# Editing a minibinder against limonene-1,2-epoxide hydrolase

The target was limonene-1,2-epoxide hydrolase from Hyphomicrobiales, or possibly one domain of it. The site lay mainly along a glycine-rich helical stretch, with neighbouring loops, strands and a helix near the C-terminus.

Target sequence: MPSKKYSAYEGAEPYFELVRRALGDLVDGEHFFDIAADDIAYEVRYDLGWPRVVRGRADLMGQFGGYVGSIRIRSADKLIVNRADNGRVVVIEYEVHGTILATGAKYENRFCSIIELENRKITHWRDYMDSHAAWNALTASIA

Starting binder, 65 residues: MRRRFSSETEEKRQRFKEFLLDQLEFQIERLEELRDEDSGLSPESIDREIGSALDQMEIVDRTYP

Predicted starting complex, target first:
Amino acid sequence: MPSKKYSAYEGAEPYFELVRRALGDLVDGEHFFDIAADDIAYEVRYDLGWPRVVRGRADLMGQFGGYVGSIRIRSADKLIVNRADNGRVVVIEYEVHGTILATGAKYENRFCSIIELENRKITHWRDYMDSHAAWNALTASIA
Amino acid sequence: MRRRFSSETEEKRQRFKEFLLDQLEFQIERLEELRDEDSGLSPESIDREIGSALDQMEIVDRTYP
């Protein structure tokens, strides 16, 4: 599969690479969208704006399209991986360092994600973050 | 009637509203691009998600005056 297939999502590449590093040999696929199950349930578990359950690849790719139009991720790091249930459940902690594109404001956040794997694909993803940090960055005036 | 904190809070609410609407517009734009590409996604699934995003834009408009 050509590596440029997902070039529209380059703004989130550090996040995709961190996820790939965290899951390693537990999944099949090179890109986040290839390791996501067709019927993935991606839950946004923080109360900021509009929390959603993103379901399926079309919704997931649309949501990330919205994200990279609004936020550029400069780096993702501080990865901690805990595998449970023989690799069927993976809990990761990490940091995201980004920029709010409309204002130039720096965005710094910390995440905990609970990932469920089945048939070497991601079937469920539950995402938690520091909502206060996000609110401050999203509502900041010009940096 | 003068509310110093209320004015600053209202500015933040408006910036948040603008962020939500802008993100939804980027989402719709990306979905339209996927529909025009050989993405492997069904046109029906893409159209469903565009409709859902448009519905959410209306909700945001009503929620944040």
């Amino acid at each position: 599969m050509p590596s440029k297939k997902y070039s529209a999502y380059e703004g989130a590449e550090p996040y995709f690479e961190l996820v790939r590093r965290a899951l390693g040999d537990l999944v099949d696929g090179e890109h986040f969208f290839d390791i996501a199950a067709d019927d993935i349930a991606y839950e946004v578990r923080y109360d900021l704006g509009w929390p959603r359950v993103v379901r399926g690849r079309a919704d997931l790719m649309g949501q990330f399209g919205g994200y990279v139009g609004s936020i550029r991720i400069r780096s993702a790091d501080k990865l901690i991986v805990n595998r449970a249930d023989n690799g069927r459940v993976v809990v990761i902690e990490y940091e995201v360092h980004g920029t709010i594109l409309a204002t130039g404001a720096k965005y710094e956040n910390r995440f905990c994600s609970i990932i469920e794997l089945e048939n070497r694909k991601i079937t469920h993803w539950r995402d938690y973050m520091d909502s206060h940090a996000a609110w401050n960055a999203l509502t900041a005036s010009i940096a | 009637m003068r509310r110093r904190f209320s004015s600053e809070t209202e500015e933040k609410r408006q910036r948040f509203k603008e962020f939500l609407l802008d993100q939804l517009e980027f989402q719709i734009e990306r979905l339209e691009e996927l529909r025009d590409e050989d993405s492997g996604l069904s046109p029906e699934s893409i159209d469903r998600e565009i409709g859902s995003a448009l519905d959410q834009m209306e909700i945001v408009d009503r929620t944040y005056p």

The binder's first helix supplied most of the starting contacts, helped by a loop and a second helix. Each candidate was made from the best design so far, the current lead, and compared with it. All structures and binding outcomes here were computed, and none was measured.

## Phe19Leu

Binder Phe19, in the first helix, rested against target Ser70, Ile71 and Leu138. Replacing it with leucine was predicted to be strongly deleterious, and no reliable complex emerged. The smaller, branched side chain may have fitted poorly where the flat ring had been.

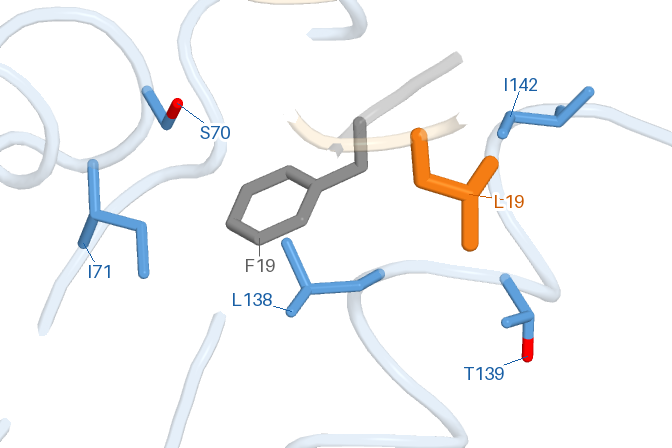
Phe19Leu near target Ser70, Ile71 and Leu138, with the old side chain gray, the new one orange and target residues blue. Here and below, any dashes link polar atoms that lie close in one sampled model; some don't hold up in repeat predictions, and the text doesn't count them.

## Gln23Glu + Leu31Asn + Glu49Asp

In the first helix, Gln23 touched target Gly66, Tyr67 and Ser70, and Leu31 touched target Gly62. Binder Glu49, in the second helix, lay against target Ala58 and the like-charged Asp59. This candidate ranked far lower and had no dependable pose. Burying a charge at 23 or losing hydrophobic contact at 31 could have been responsible.

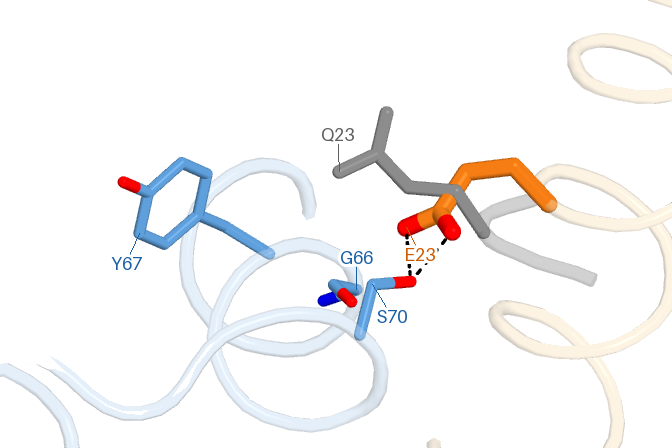
Gln23Glu beside target Gly66, Tyr67 and Ser70.

## Ile59Arg

Binder Ile59, in the second helix, had no consistent contact with the target. Arginine there was predicted to improve binding, and this candidate became the current lead. Arg59 made no steady contact either, but binder Gln56 gained a hydrogen bond to the backbone of target Gly49. The benefit was presumably indirect, perhaps a shift in how the helix sat.

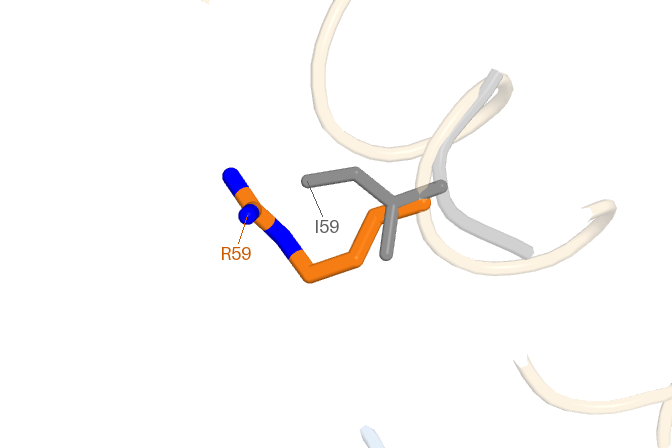
Ile59Arg, with no target residue near enough to draw.

## Arg15His + Leu20Met + Glu49Arg

Binder Arg15 hydrogen-bonded to the backbone of target Thr139 and lay along Thr139, Ala140 and Ser141. Binder Leu20 touched target Gly49, while binder Glu49 adjoined target Ala58 and Asp59. By the model, the candidate was much less likely to bind, and its placement was uncertain. Histidine may have been too short to replace the arginine, though no edit was tested separately.

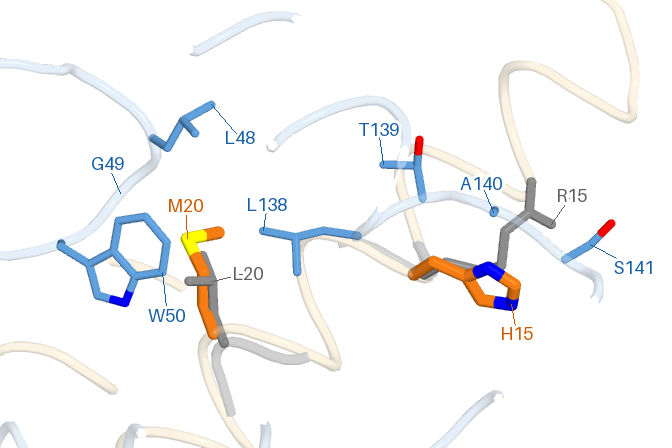
Arg15His and Leu20Met overlaid on the earlier pose, near target Gly49, Trp50 and Thr139.

## Leu20Phe + Gln27Asn + Leu41Phe

Binder Leu20 met target Gly49, binder Gln27 met target Gly62 and Gln63, and Leu41, in the binder's loop, met target Arg57 and Ala58. Together the edits were predicted to impair binding severely. Phe20 additionally reached target Trp50 and Leu138, and Phe41 reached target Met61, but Asn27 lost target Gln63. Binder Phe19 also left target Trp50, so the added bulk may have displaced existing packing.

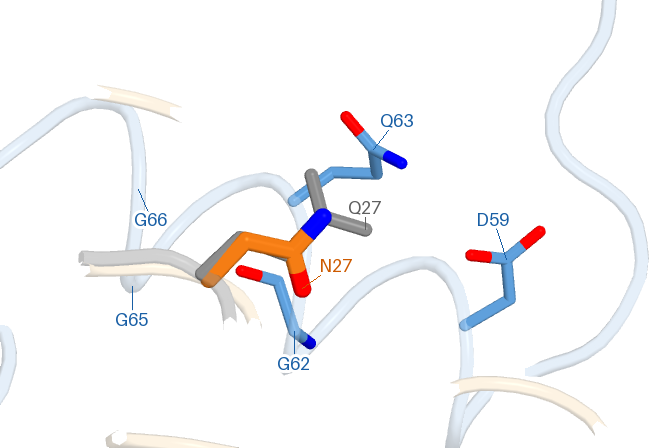
Gln27Asn near target Gly62 and Gln63.

## Phe16Met

Binder Phe16 sat in a largely hydrophobic patch of target Leu48, Trp135, Leu138 and Thr139. The methionine version ranked higher and took over as the current lead.

Met16 kept the same partners while its surroundings rearranged. Target Trp50 gained contact with binder Leu20 and lost it with binder Phe19 and Gln23. Binder Gln56 reached target Pro51, and binder Tyr64 hydrogen-bonded to the backbone of target Leu48. A flexible, unbranched side chain probably filled the patch while letting its neighbours settle closer.

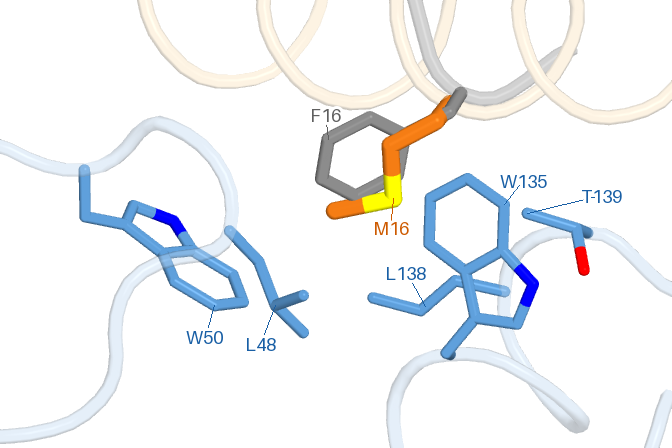
Phe16Met among target Leu48, Trp50, Trp135, Leu138 and Thr139.

## Phe26Pro + Gln27Lys + Leu34Asp

Along the first helix, Phe26 covered target Gly66 and Gly69, Gln27 touched target Gly62 and Gln63, and Leu34 touched target Met61. The combination was predicted to be highly deleterious. Pro26 and Asp34 made no lasting contacts, Lys27 only grazed target Asp59, and binder Arg30 lost its hydrogen bond to target Tyr9. Proline plausibly distorted the helix, and aspartate was a poor match for a methionine surface.

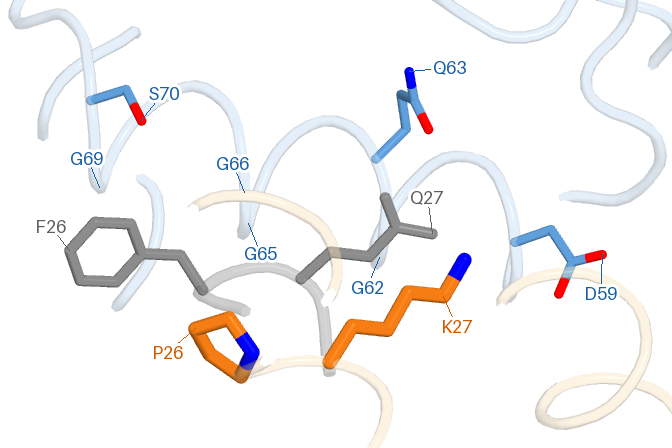
Gln27Lys and Phe26Pro near target Asp59, Gln63, Gly66 and Gly69.

## Phe26Leu

Here the ring covering target Gly66 and Gly69 was the only side chain changed. The edit was predicted to be neutral, so the current lead stayed. Leu26 retained only target Gly69, and binder Gln23 lost target Tyr67. A smaller helix-friendly hydrophobe apparently sufficed on this flat surface.

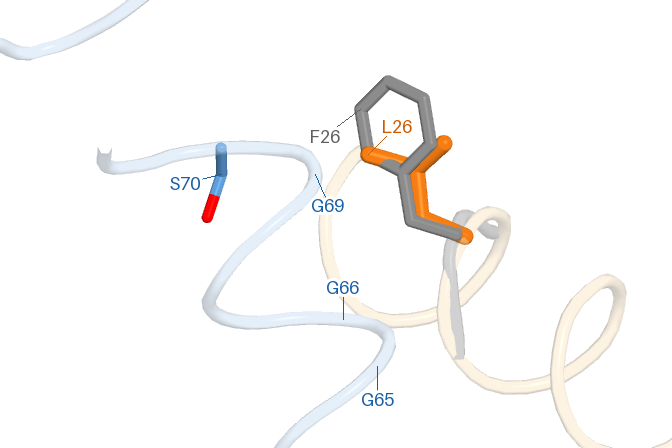
Phe26Leu over target Gly66 and Gly69.

## Ser52Arg

Binder Ser52, in the second helix, did not regularly touch the target. With arginine in its place, the design ranked much lower. Arg52 just brushed target Arg55, and binder Gln23 picked up target Trp50. Bringing positive charges together without a compensating partner may explain the drop.

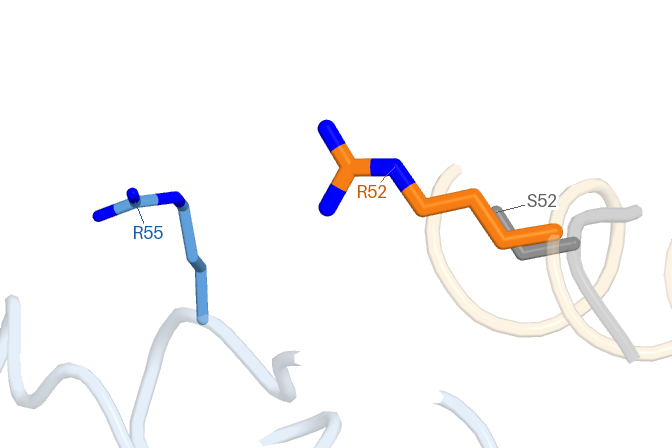
Ser52Arg near target Arg55.

## Lys12Asn + Arg15Glu + Phe26Lys

Binder Lys12 touched target Thr139, binder Arg15 bonded to that residue's backbone, and binder Phe26 covered the target's glycines. These edits were predicted to impair binding greatly, leaving no credible pose. Glutamate could not donate arginine's hydrogen bond, and lysine put a charge at a hydrophobic contact, so either might have contributed.

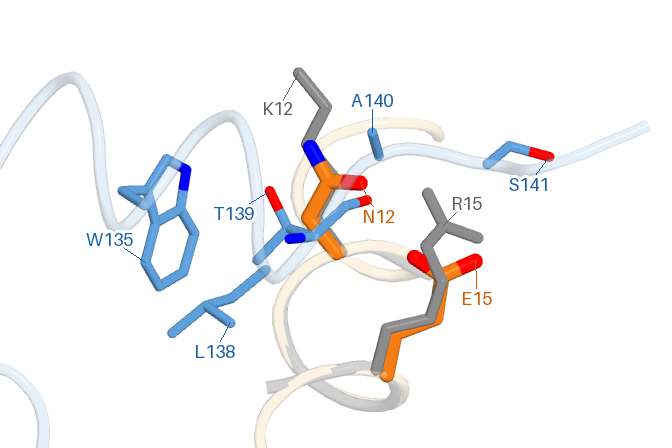
Arg15Glu and Lys12Asn overlaid on the earlier pose, near target Thr139, Ala140 and Ser141.

## Lys12Arg

Binder Lys12, which leaned on target Thr139, was swapped for the other long basic residue. The candidate ranked about level with the current lead and was not kept. Arg12 held the contact and added a hydrogen bond to target Thr139. At the interface's edge, that bond may have offered little over bonding to water.

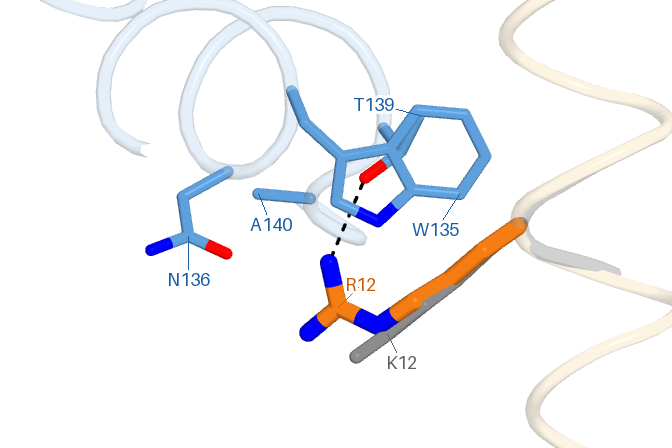
Lys12Arg near target Trp135 and Thr139.

## Phe26Tyr + Glu49Gln + Gln56His

Binder Phe26 lay on target Gly66 and Gly69, and binder Glu49 on target Ala58 and Asp59. Binder Gln56 bonded to the backbone of target Gly49 and touched Pro51. The model made this candidate far less likely to bind.

Tyr26 shifted to target Gly65 and Gly69, Gln49 kept its neighbours without the charge clash, and His56 lost the backbone bond. Binder Arg30 also lost target Ala8 and its bond to Tyr9. These losses may have outweighed any electrostatic relief.

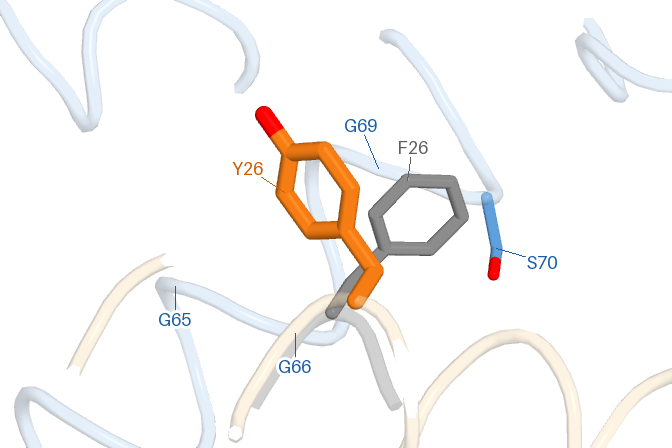
Phe26Tyr near target Gly65, Gly66 and Gly69.

## Met16Leu + Leu31Thr + Leu34Arg

Binder Met16 spanned target Leu48, Trp135, Leu138 and Thr139, while binder Leu31 and Leu34 touched target Gly62 and Met61, respectively. A large loss of binding was predicted. Leu16 kept only target Trp135 and Leu138, Thr31 lost steady contact, and Arg34 scarcely reached target Tyr9, from which binder Arg30 disengaged. Thinner hydrophobic packing at both ends of the helix was a likely cause.

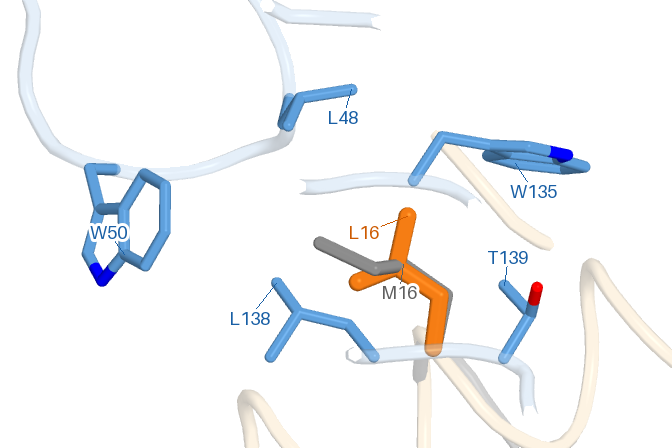
Met16Leu among target Leu48, Trp135, Leu138 and Thr139.

## Gln27Lys + Glu49Ala + Ser52Lys

Binder Gln27 touched target Gly62 and Gln63, binder Glu49 sat by target Ala58 and Asp59, and binder Ser52 had no regular partner. This set was predicted to be beneficial, and all three edits were carried forward.

Lys27 and Lys52 each formed a salt bridge with target Asp59, which Ala49 touched without repulsion. Lys27 also hydrogen-bonded to target Gln63, and Lys52 to the backbone of target Val53. The edits probably cooperated, replacing a like charge with complementary ones, so none could be credited alone. The earlier Lys27 and Arg52 candidates, which lacked these bridges, had both retained binder Glu49.

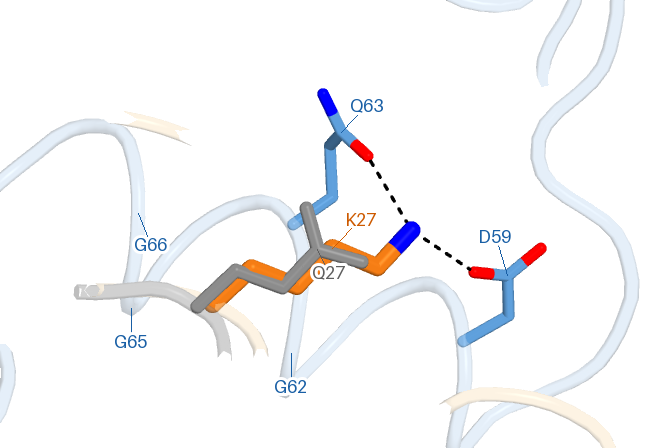
Gln27Lys near target Asp59, Gly62 and Gln63.

## Lys12His

Binder Lys12 still rested on target Thr139. Histidine was predicted to leave binding essentially unchanged and was not adopted. His12 touched both Trp135 and Thr139 of the target, while binder Lys52 lost its packing against target Asp59. Position 12 apparently did not require a firm positive charge.

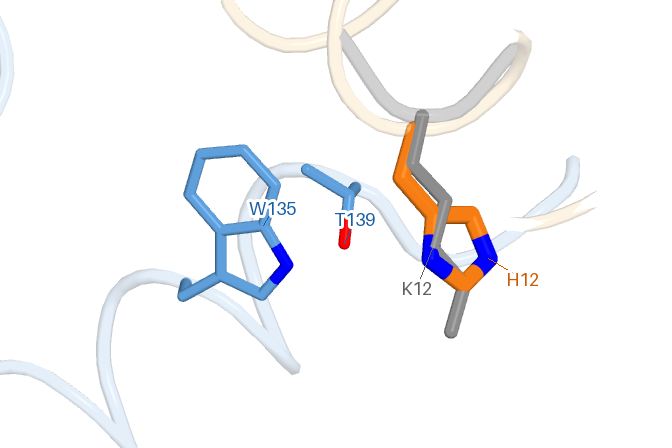
Lys12His beside target Trp135 and Thr139.

## Leu31Val

Binder Leu31 lay over target Gly62. By the model, the valine version was about as likely to bind, and the current lead remained. Val31 only skimmed target Ala58 and Gly62, while binder Ala49 gained contact with target Ala58. Close packing at 31 therefore seemed dispensable in this background.

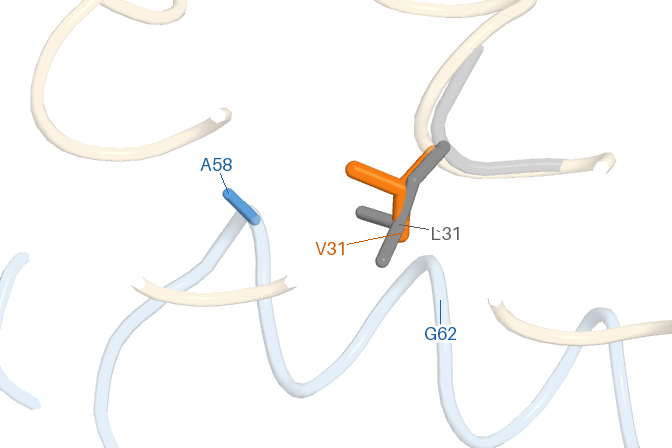
Leu31Val near target Ala58 and Gly62.

## Lys12Thr + Lys27Leu + Ala49Ile

Binder Lys12 touched target Thr139, binder Lys27 bonded to target Asp59 and Gln63, and binder Ala49 touched target Asp59. The candidate ranked far below the current lead. It adopted a different pose, with Leu27 on target Cys112 and Tyr128, Ile49 on target Glu93, and Thr12 without a steady partner. Surrounding the target's aspartate with larger hydrophobes may have made the original placement unfavorable.

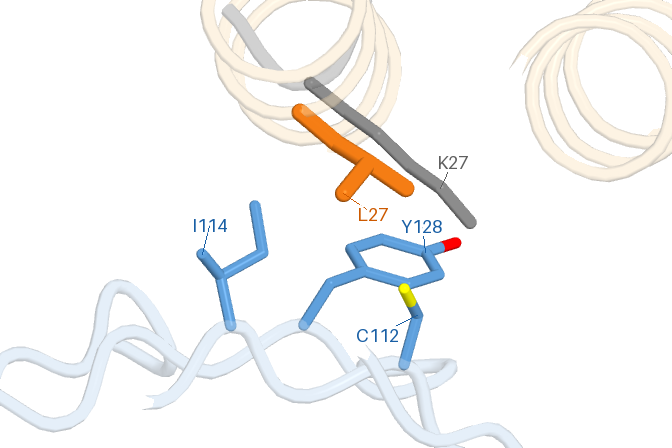
Lys27Leu near target Cys112, Ile114 and Tyr128, with the old binder overlaid on the new pose.

## Phe19Gln

Binder Phe19 contacted target Ser70, Ile71 and Leu138. Glutamine was predicted to be neutral, and phenylalanine was retained. Gln19 hydrogen-bonded to target Ser70 and kept Leu138, though binder Gln23 lost target Tyr67. The new bond may have offset lost packing, an option leucine lacked, although leucine had been tried in an earlier background.

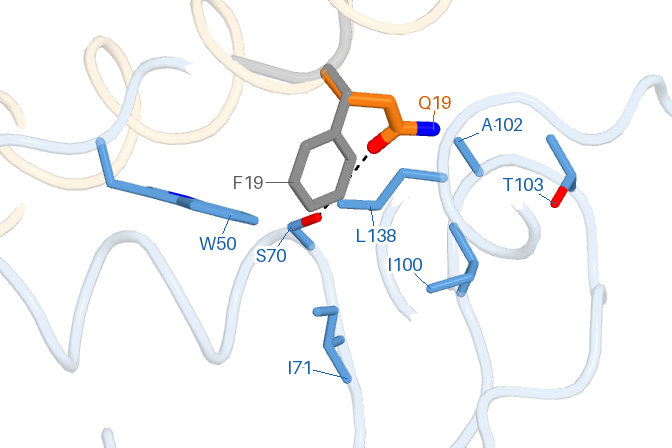
Phe19Gln near target Ser70, Ile71 and Leu138.

## Gln56Asp

Binder Gln56 donated a hydrogen bond to the backbone of target Gly49 and touched Pro51. Aspartate ranked about the same and was not carried forward. Asp56 hardly reached target Pro51, but binder Arg59 now bonded to the backbone of target Gly49, probably compensating for the lost donor.

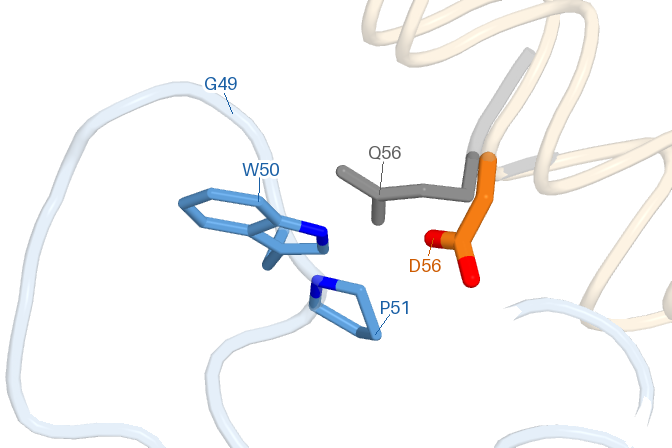
Gln56Asp near target Gly49, Trp50 and Pro51.

## The overall best design

The best design carried Phe16Met + Gln27Lys + Glu49Ala + Ser52Lys + Ile59Arg. It ranked far higher than the start, with a confidently predicted interface.

Final sequence: MRRRFSSETEEKRQRMKEFLLDQLEFKIERLEELRDEDSGLSPESIDRAIGKALDQMERVDRTYP

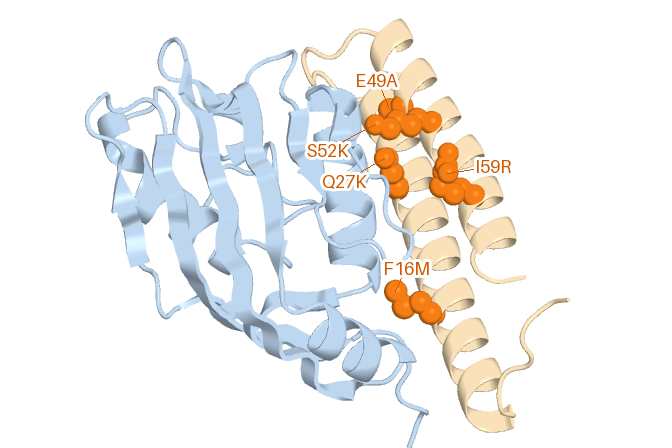
The whole final complex, with the target pale blue, the binder pale orange and side chains that differ from the start as orange spheres.

## What this target wants

The predictions favored a long helix across the target's glycine-rich face. At one end, flexible, hydrophobic binder Met16 suited the patch around target Leu48, Trp135 and Leu138, with binder Leu20 against target Gly49 and Trp50 and binder Arg15 bonding to the backbone of target Thr139. Further along, the best design kept binder Gln23 bonded to target Trp50 and Ser70, binder Arg30 bonded to target Tyr9, and binder Leu34 and Leu41 as hydrophobic contacts, though none of these was edited alone.

Around target Asp59, the model preferred lysines at binder positions 27 and 52 together with a small, uncharged residue at 49. It also favored arginine at binder position 59, apparently indirectly, and was consistent with a need for a donor to the backbone of target Gly49 from position 56 or 59. Binder position 12 tolerated lysine, arginine or histidine, 19 phenylalanine or glutamine, 26 phenylalanine or leucine, and 31 leucine or valine.

The clearest things to avoid were leucine at binder position 19 and arginine at 52, each strongly deleterious alone in the background modelled. With less certainty, the combined edits argued against proline in the first helix, charges at its hydrophobic contacts, replacing binder Arg15, and larger hydrophobes around target Asp59.